Side-chain substitutions in a minibinder against a Streptomyces STAS domain-containing protein

Target sequence: MTLQLPDGFRLKTVPTEAGDLCVRVIGDLDWDTADELTKVARGHLESGTPSRALRLDFTDLATCDSTGLAALLMIHRCAVATGRRLYLDHMPDRLVRLLELTGTLAHLTGAEEGAGRGTEER

Starting binder, 74 residues: SRYRGYFKVLAAYLGVEDDFEAAFERRMKRHGDFKTREEFEAFLRRLIRRNGIKLSPAAENLIKALPEMADAAN

Structure prediction before any mutation:
Amino acid sequence: MTLQLPDGFRLKTVPTEAGDLCVRVIGDLDWDTADELTKVARGHLESGTPSRALRLDFTDLATCDSTGLAALLMIHRCAVATGRRLYLDHMPDRLVRLLELTGTLAHLTGAEEGAGRGTEER
Amino acid sequence: SRYRGYFKVLAAYLGVEDDFEAAFERRMKRHGDFKTREEFEAFLRRLIRRNGIKLSPAAENLIKALPEMADAAN
Repeated sequence: MTLQLPDGFRLKTVPTEAGDLCVRVIGDLDWDTADELTKVARGHLESGTPSRALRLDFTDLATCDSTGLAALLMIHRCAVATGRRLYLDHMPDRLVRLLELTGTLAHLTGAEEGAGRGTEER
Repeated sequence: SRYRGYFKVLAAYLGVEDDFEAAFERRMKRHGDFKTREEFEAFLRRLIRRNGIKLSPAAENLIKALPEMADAAN
């Protein structure tokens, strides 16, 4: 049931050629909407369906608050736990700045692994 | 409370959402909202220490950055 979602918030999902799932996030990612994104993303990652990656496309993202960031962190942990890669595509400048300010950009995009990650290249 | 959002971010980063959320809600129920950032940080660090969690430098930076998130997200 989508009646609890704010007007203008949508998730558009498209499988890709490699079996990745691309989810376009449209509108505000906040208290009212973050759980839906988390549910969709985790459903894909935990389904057991052969998939190489989850791509979140932020081309049409309006805002992202602390609840939205928490959702991204939870999705990322799920991707790591399931052995899948998470890509954050087309992040608007305000989202990039939020991730830089909080020190989470490298963590969420995989750049952090250069120093101490043992999960992906080992 | 804005501190609820900050708390959720840190709990998600550390992978301890379920345990930490219960402690946060109990604290809020007993004492009400935090009055200062210092009060929130003290609660958070006490909870982390009580649960034996060692903070990486990245986690320390996140804790220091949390109060600024609302400004950056706008």

The site is a mostly helical surface of the target, formed by S66, T67, L69, A70, L73, M74, R77, L98, L101, T102, T104, H107 and the loop residue G103. Nothing here is measured: every structure and outcome is a computed prediction.

From binder helix 1, R4 and K8 lie against target W31, V9 against S66, L69 and A70, and Y13 against L73 and H107. Binder A12 touches target A70 and L73 and forms a backbone hydrogen bond to R77. In helix 2, binder E17 meets target M74 and makes a salt bridge with R77. From helix 4, binder L62, E68, M69 and A72 together reach target S66, L98, L101 and T102, while the binder's terminal N74 has a backbone hydrogen bond to target R94.

Each step makes one or more substitutions in the incumbent, the best binder so far, and compares the variant with it.

1. The Y6M, A58V variant should bind the target about as well as the incumbent. Beforehand, binder Y6 in helix 1 only grazes target S66, and binder A58 in helix 4 grazes target E112. The variant cannot be placed reliably, so its contacts are unknown. The starting design remains the incumbent.

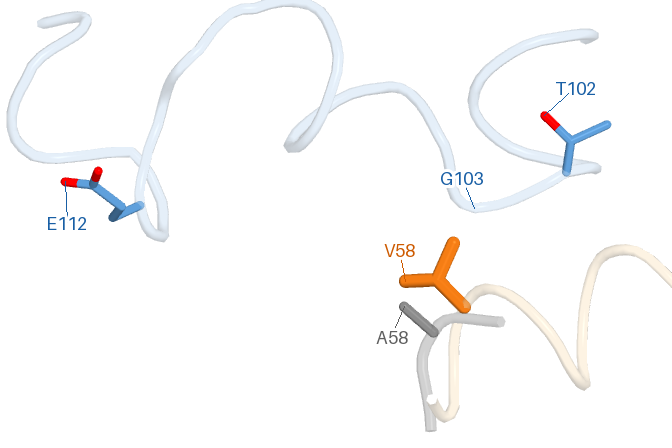
A58V near target T102, G103 and E112, with the old side chain gray, the new one orange and target residues blue. In every panel, a dashed line is a polar contact in that particular model; a bond that most other predictions lack is treated as absent in the text.

2. According to the structural model, N61H greatly increases binding to the target. The asparagine, in helix 4, has no lasting contact, whereas the histidine hydrogen-bonds to the backbone of target L101 and rests against T102. Its ring offers both a polar nitrogen and a flat packing face, which probably suits a patch where exposed backbone adjoins a small side chain. N61H is carried forward.

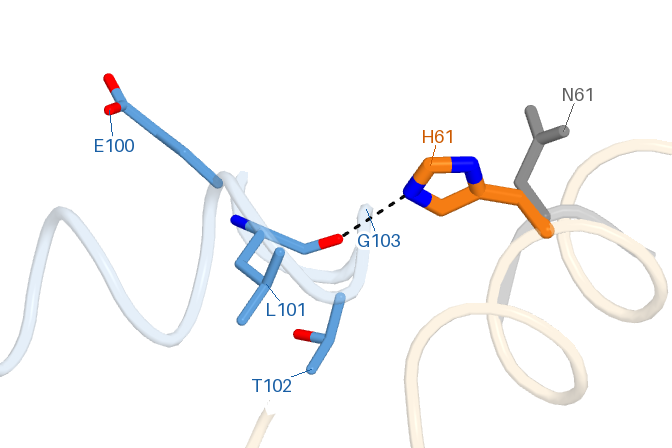
N61H beside target E100, L101, T102 and G103.

3. Variant R37A is predicted to lower affinity. Neither side chain at this helix 3 position makes steady contact with the target, and elsewhere binder A72 gains a contact with target L101. These contacts do not explain the loss, and R37 stays.

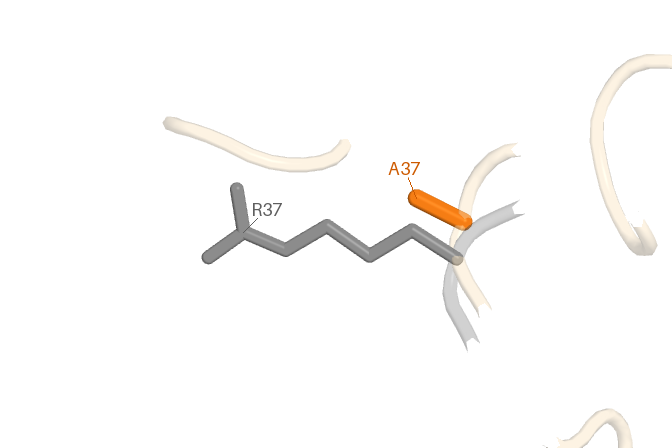
R37A, with no target residue close enough to draw.

4. Swap in N74Y and the design is expected to end up a weaker binder. In the incumbent, the terminal asparagine no longer holds a steady contact, while the tyrosine lies against target T63, C64 and R94. Contacts made by a mobile chain end may be worth little, though that alone would not account for a decline. The substitution is dropped.

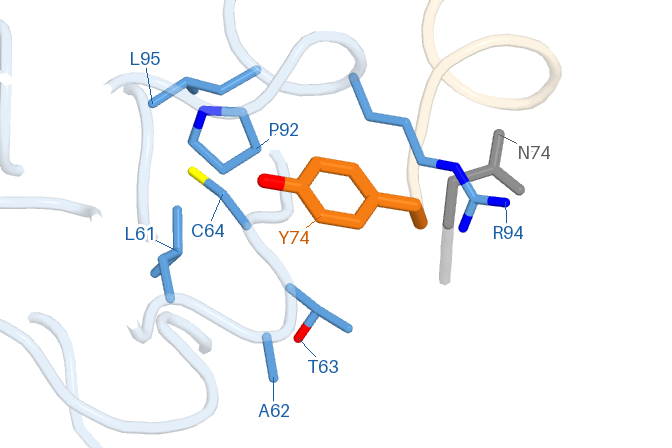
N74Y near target L61, A62, T63, C64, P92, R94 and L95.

5. The G15Y variant should bind less tightly than the incumbent. The glycine, in the loop after helix 1, just brushes target R77. Tyrosine packs against that arginine, but the backbone hydrogen bond from binder A12 to R77 disappears. The ring may displace the arginine, or the loop may need a conformation that glycine adopts more easily. G15 is retained.

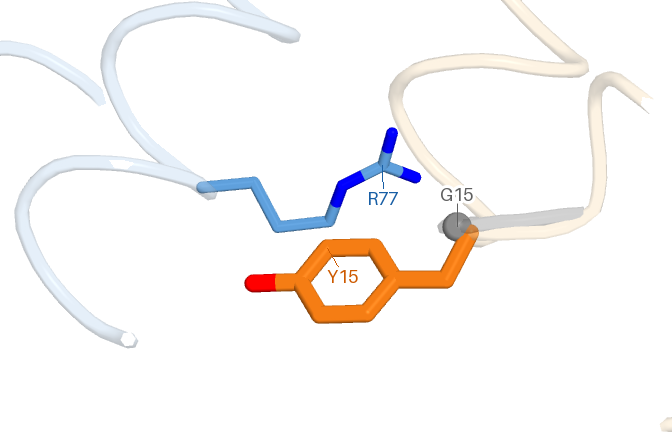
G15Y next to target R77.

6. In the structural model, G5F sharply decreases binding. Binder G5, in helix 1, lies in marginal contact with target S66 and T67, and the variant has no dependable bound arrangement. A plausible reading is that the helix approaches the target too closely here to admit a phenyl ring. The glycine stays.

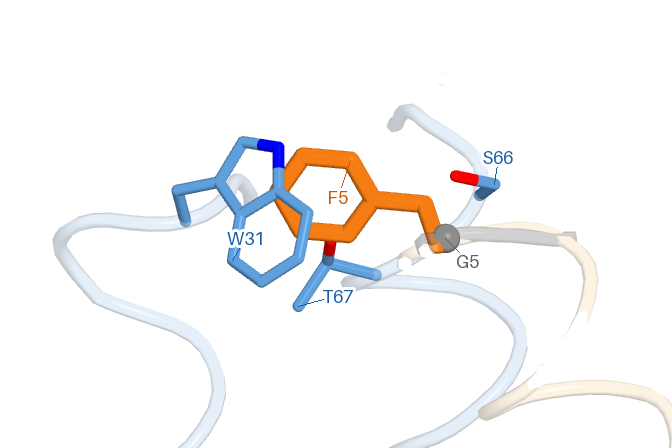
G5F laid onto the earlier design's pose, with target W31, S66 and T67.

7. Variant Y13F, L62D is predicted to be strongly affinity-lowering. In the incumbent, binder Y13 rests on target L73 and H107, and binder L62 on target T102; the variant's placement is uncertain. One substitution removes a hydroxyl and the other puts a charge at a packing position, but this step cannot separate their effects. Neither is kept.

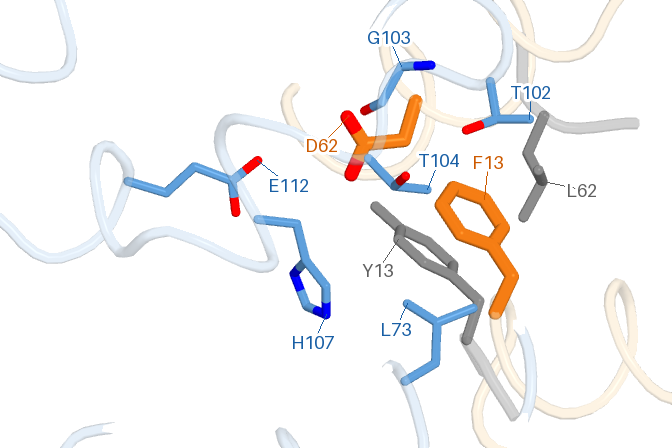
Y13F and L62D laid onto the earlier design's pose, with target L73, T102, G103, T104, H107 and E112.

8. Swap in L62K and the predicted result is a much weaker binder. Leucine in helix 4 covers target T102, whereas the lysine variant finds no convincing pose. Burying a charged amino group is costly, which suggests that this position needs a nonpolar side chain. The incumbent stands.

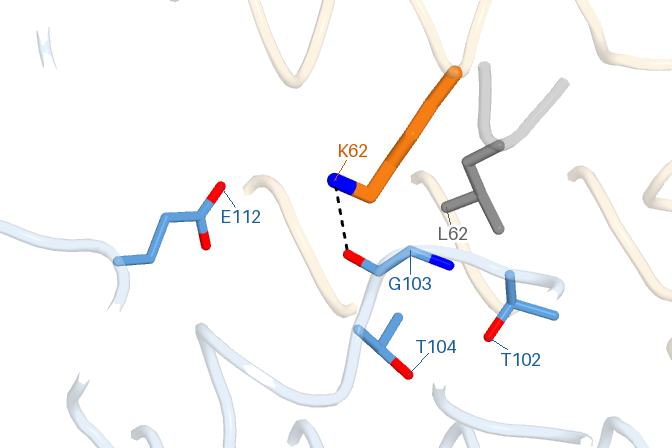
L62K near target T102, G103, T104 and E112.

9. The A11P variant should bind far less tightly than the incumbent. The alanine only skims target R77 and the proline makes no steady contact, although binder A12 gains one with target M74. Proline lacks the amide hydrogen used in helical hydrogen bonding, so it probably distorts helix 1 just before the contact residues A12 and Y13. A11 is retained.

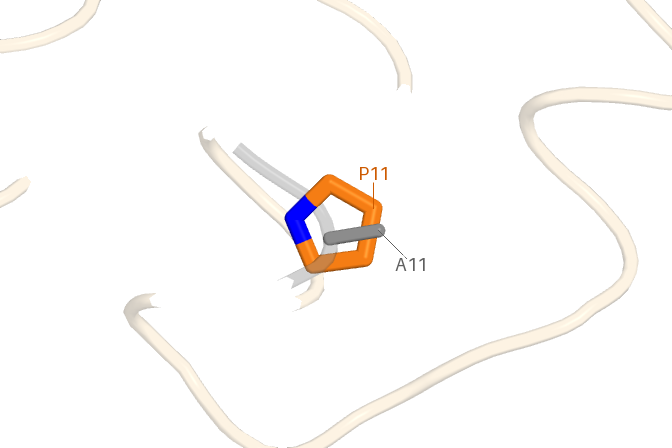
A11P, with no target residue within drawing range.

10. According to the model, E68D decreases binding. The glutamate in helix 4 is at the edge of contact with target L101; aspartate packs against it, and binder A72 picks up target L98. The added contacts do not explain the result. Aspartate's poorer helix propensity, or a charge held close to leucine, may outweigh them. E68 stays.

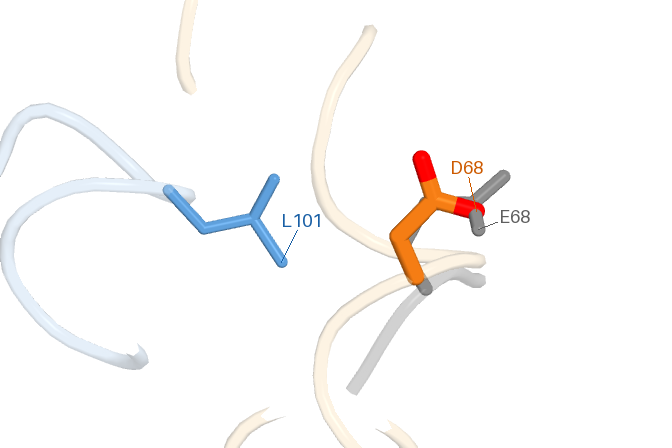
E68D beside target L101.

11. Variant L62F is predicted to lower affinity severely. The leucine's contact with target T102 gives way to a complex that cannot be modelled with confidence. Since phenylalanine is nonpolar and still fares badly, as lysine does, the position appears to require leucine's size and shape as well as its hydrophobicity. L62 is kept.

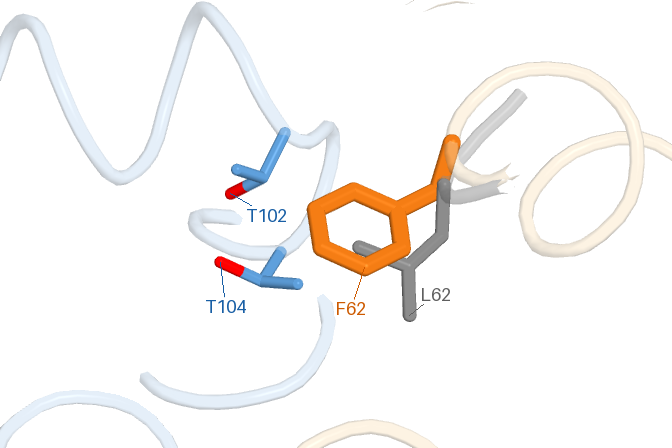
L62F laid onto the earlier design's pose, with target T102 and T104.

12. Swap in A65I and the design is expected to become a much stronger binder. The alanine, a turn beyond H61 in helix 4, scarcely reaches target L101 and T102. Isoleucine packs against L101, while binder M69 loses its contact with target L98. The larger aliphatic group likely fills a gap over the target leucine and buries enough nonpolar surface to repay that loss. A65I joins N61H in the incumbent.

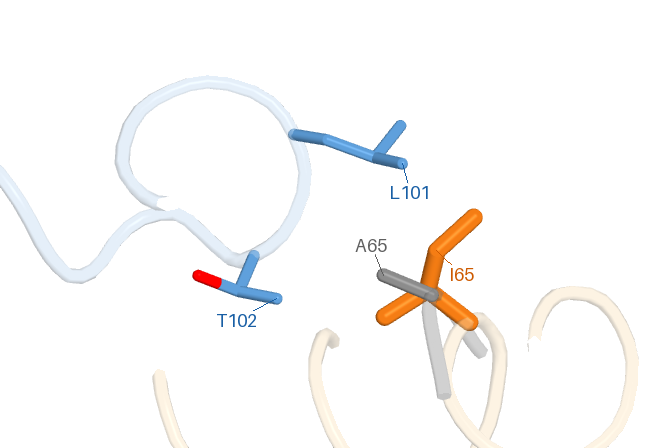
A65I beside target L101 and T102.

13. The K8V variant should bind much more weakly than the incumbent. The lysine in helix 1 lightly touches target W31 and A70, whereas valine packs on A70 alone. So small a contact change hardly explains so large an effect. Valine's branching near the backbone may strain the helix or crowd the interface, and it also removes a positive charge. K8 remains.

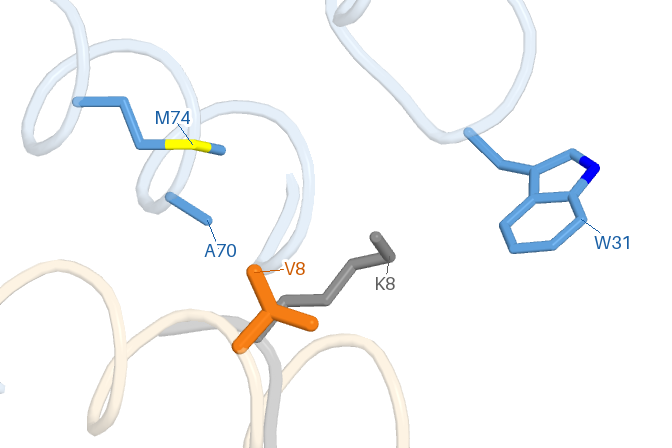
K8V near target W31, A70 and M74.

14. According to the model, E41R with A59G leaves binding essentially unaffected. Position 41, in helix 3, has no steady target contact with either charge. In helix 4, glycine gives up the alanine's faint contact with target E121. Both positions seem peripheral, although opposing effects could cancel. The incumbent is unchanged.

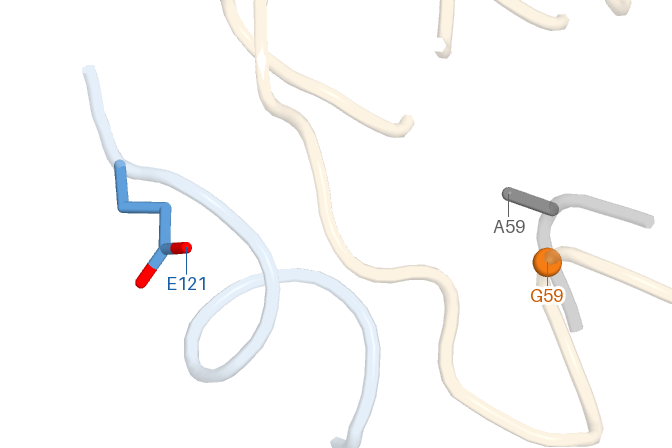
A59G near target E121.

15. Variant Y13D is predicted to be strongly affinity-lowering. The tyrosine now lies against target L73, H107 and E121, and the aspartate variant yields no trustworthy pose. Aspartate probably fails to cover the leucine and histidine, and it would bring a negative charge near E121. This single substitution shows that position 13 matters in its own right, and Y13 stays.

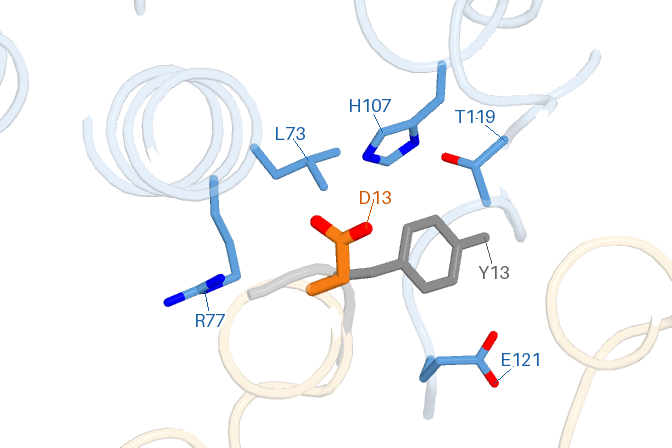
Y13D laid onto the earlier design's pose, with target L73, R77, H107, T119 and E121.

16. Swap in E17L and the design is expected to bind far more weakly. Binder E17 lies against target M74 and pairs with R77; with leucine, the binding arrangement is unresolved. Leucine could in principle pack on methionine but cannot form a salt bridge, so the charge pair is the likely loss. E17 is retained.

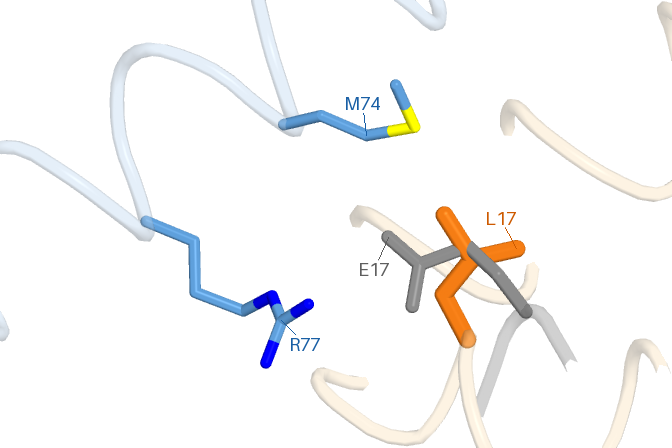
E17L beside target M74 and R77.

17. The Y6T, Y13N variant should bind much less tightly than the incumbent. Binder Y6 by now rests on target S66, and Y13 on target L73, H107 and E121. With both rings replaced by small polar groups, no reliable pose emerges. The result agrees with Y13D, but the share due to each substitution is unknown. Both tyrosines stay.

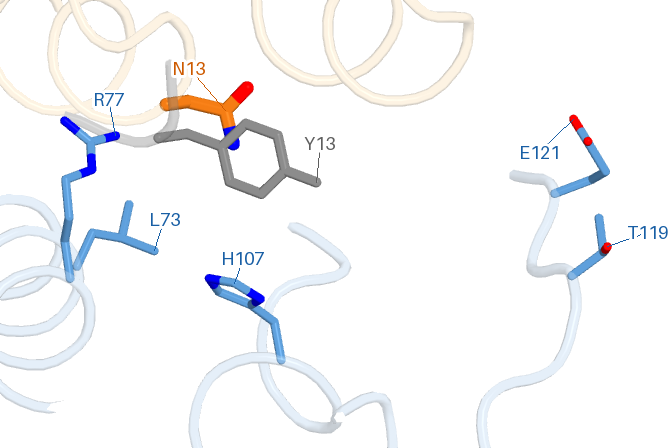
Y13N near target L73, R77, H107, T119 and E121.

18. According to the structural model, S56D with A58L increases binding. In the loop before helix 4, aspartate gives up the serine's hydrogen bond to target E121. At position 58, where alanine has no steady contact, leucine reaches target G103, T104 and H107. Elsewhere, binder A12 loses contact with target L73. The new leucine packing is a plausible source of the gain, perhaps beyond the reach of the shorter valine in step 1, but neither substitution is tested alone. Both are carried forward.

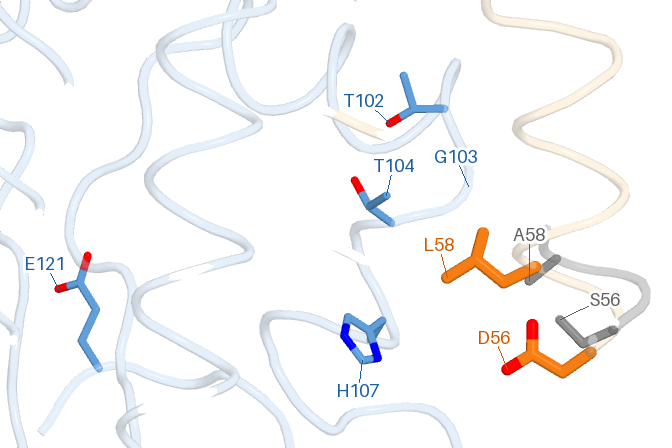
A58L and S56D near target T102, G103, T104, H107 and E121.

The best design overall carries S56D, A58L, N61H and A65I. It is predicted to bind far better than the starting design, and its interface is modelled with confidence.

Final binder: SRYRGYFKVLAAYLGVEDDFEAAFERRMKRHGDFKTREEFEAFLRRLIRRNGIKLDPLAEHLIKILPEMADAAN

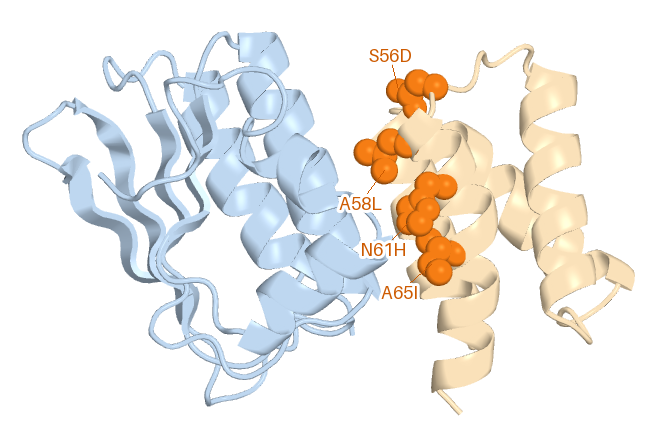
The whole final complex, with the target pale blue, the binder pale orange and the side chains that differ from the start as orange spheres.

For this target, the predictions favor a binder that covers two neighboring patches. On the first, binder Y6 meets target S66, V9 covers S66, L69 and A70, and the small A12 fits against A70 and M74 while its backbone bonds to R77. The preferred residues nearby are tyrosine at binder position 13, over target L73 and H107, and glutamate at 17, paired with R77.

On the second patch, around target L101 and T102, the predictions favor close packing from helix 4: histidine at 61 for its hydrogen bond to the target backbone, leucine at 62 and isoleucine at 65, with M69 alongside. Leucine at 58 extends this surface toward target G103, T104 and H107, though it is supported only in combination with D56.

The predictions disfavor aromatic rings in place of binder G5, G15 or N74, proline at 11, valine at 8, aspartate at 13 or 68, leucine at 17, and lysine or phenylalanine at 62. They also favor keeping R37, despite its distance from the target. Added contacts appear to help when they fill space beside the existing interface and leave the helices and the bonds to target R77 intact.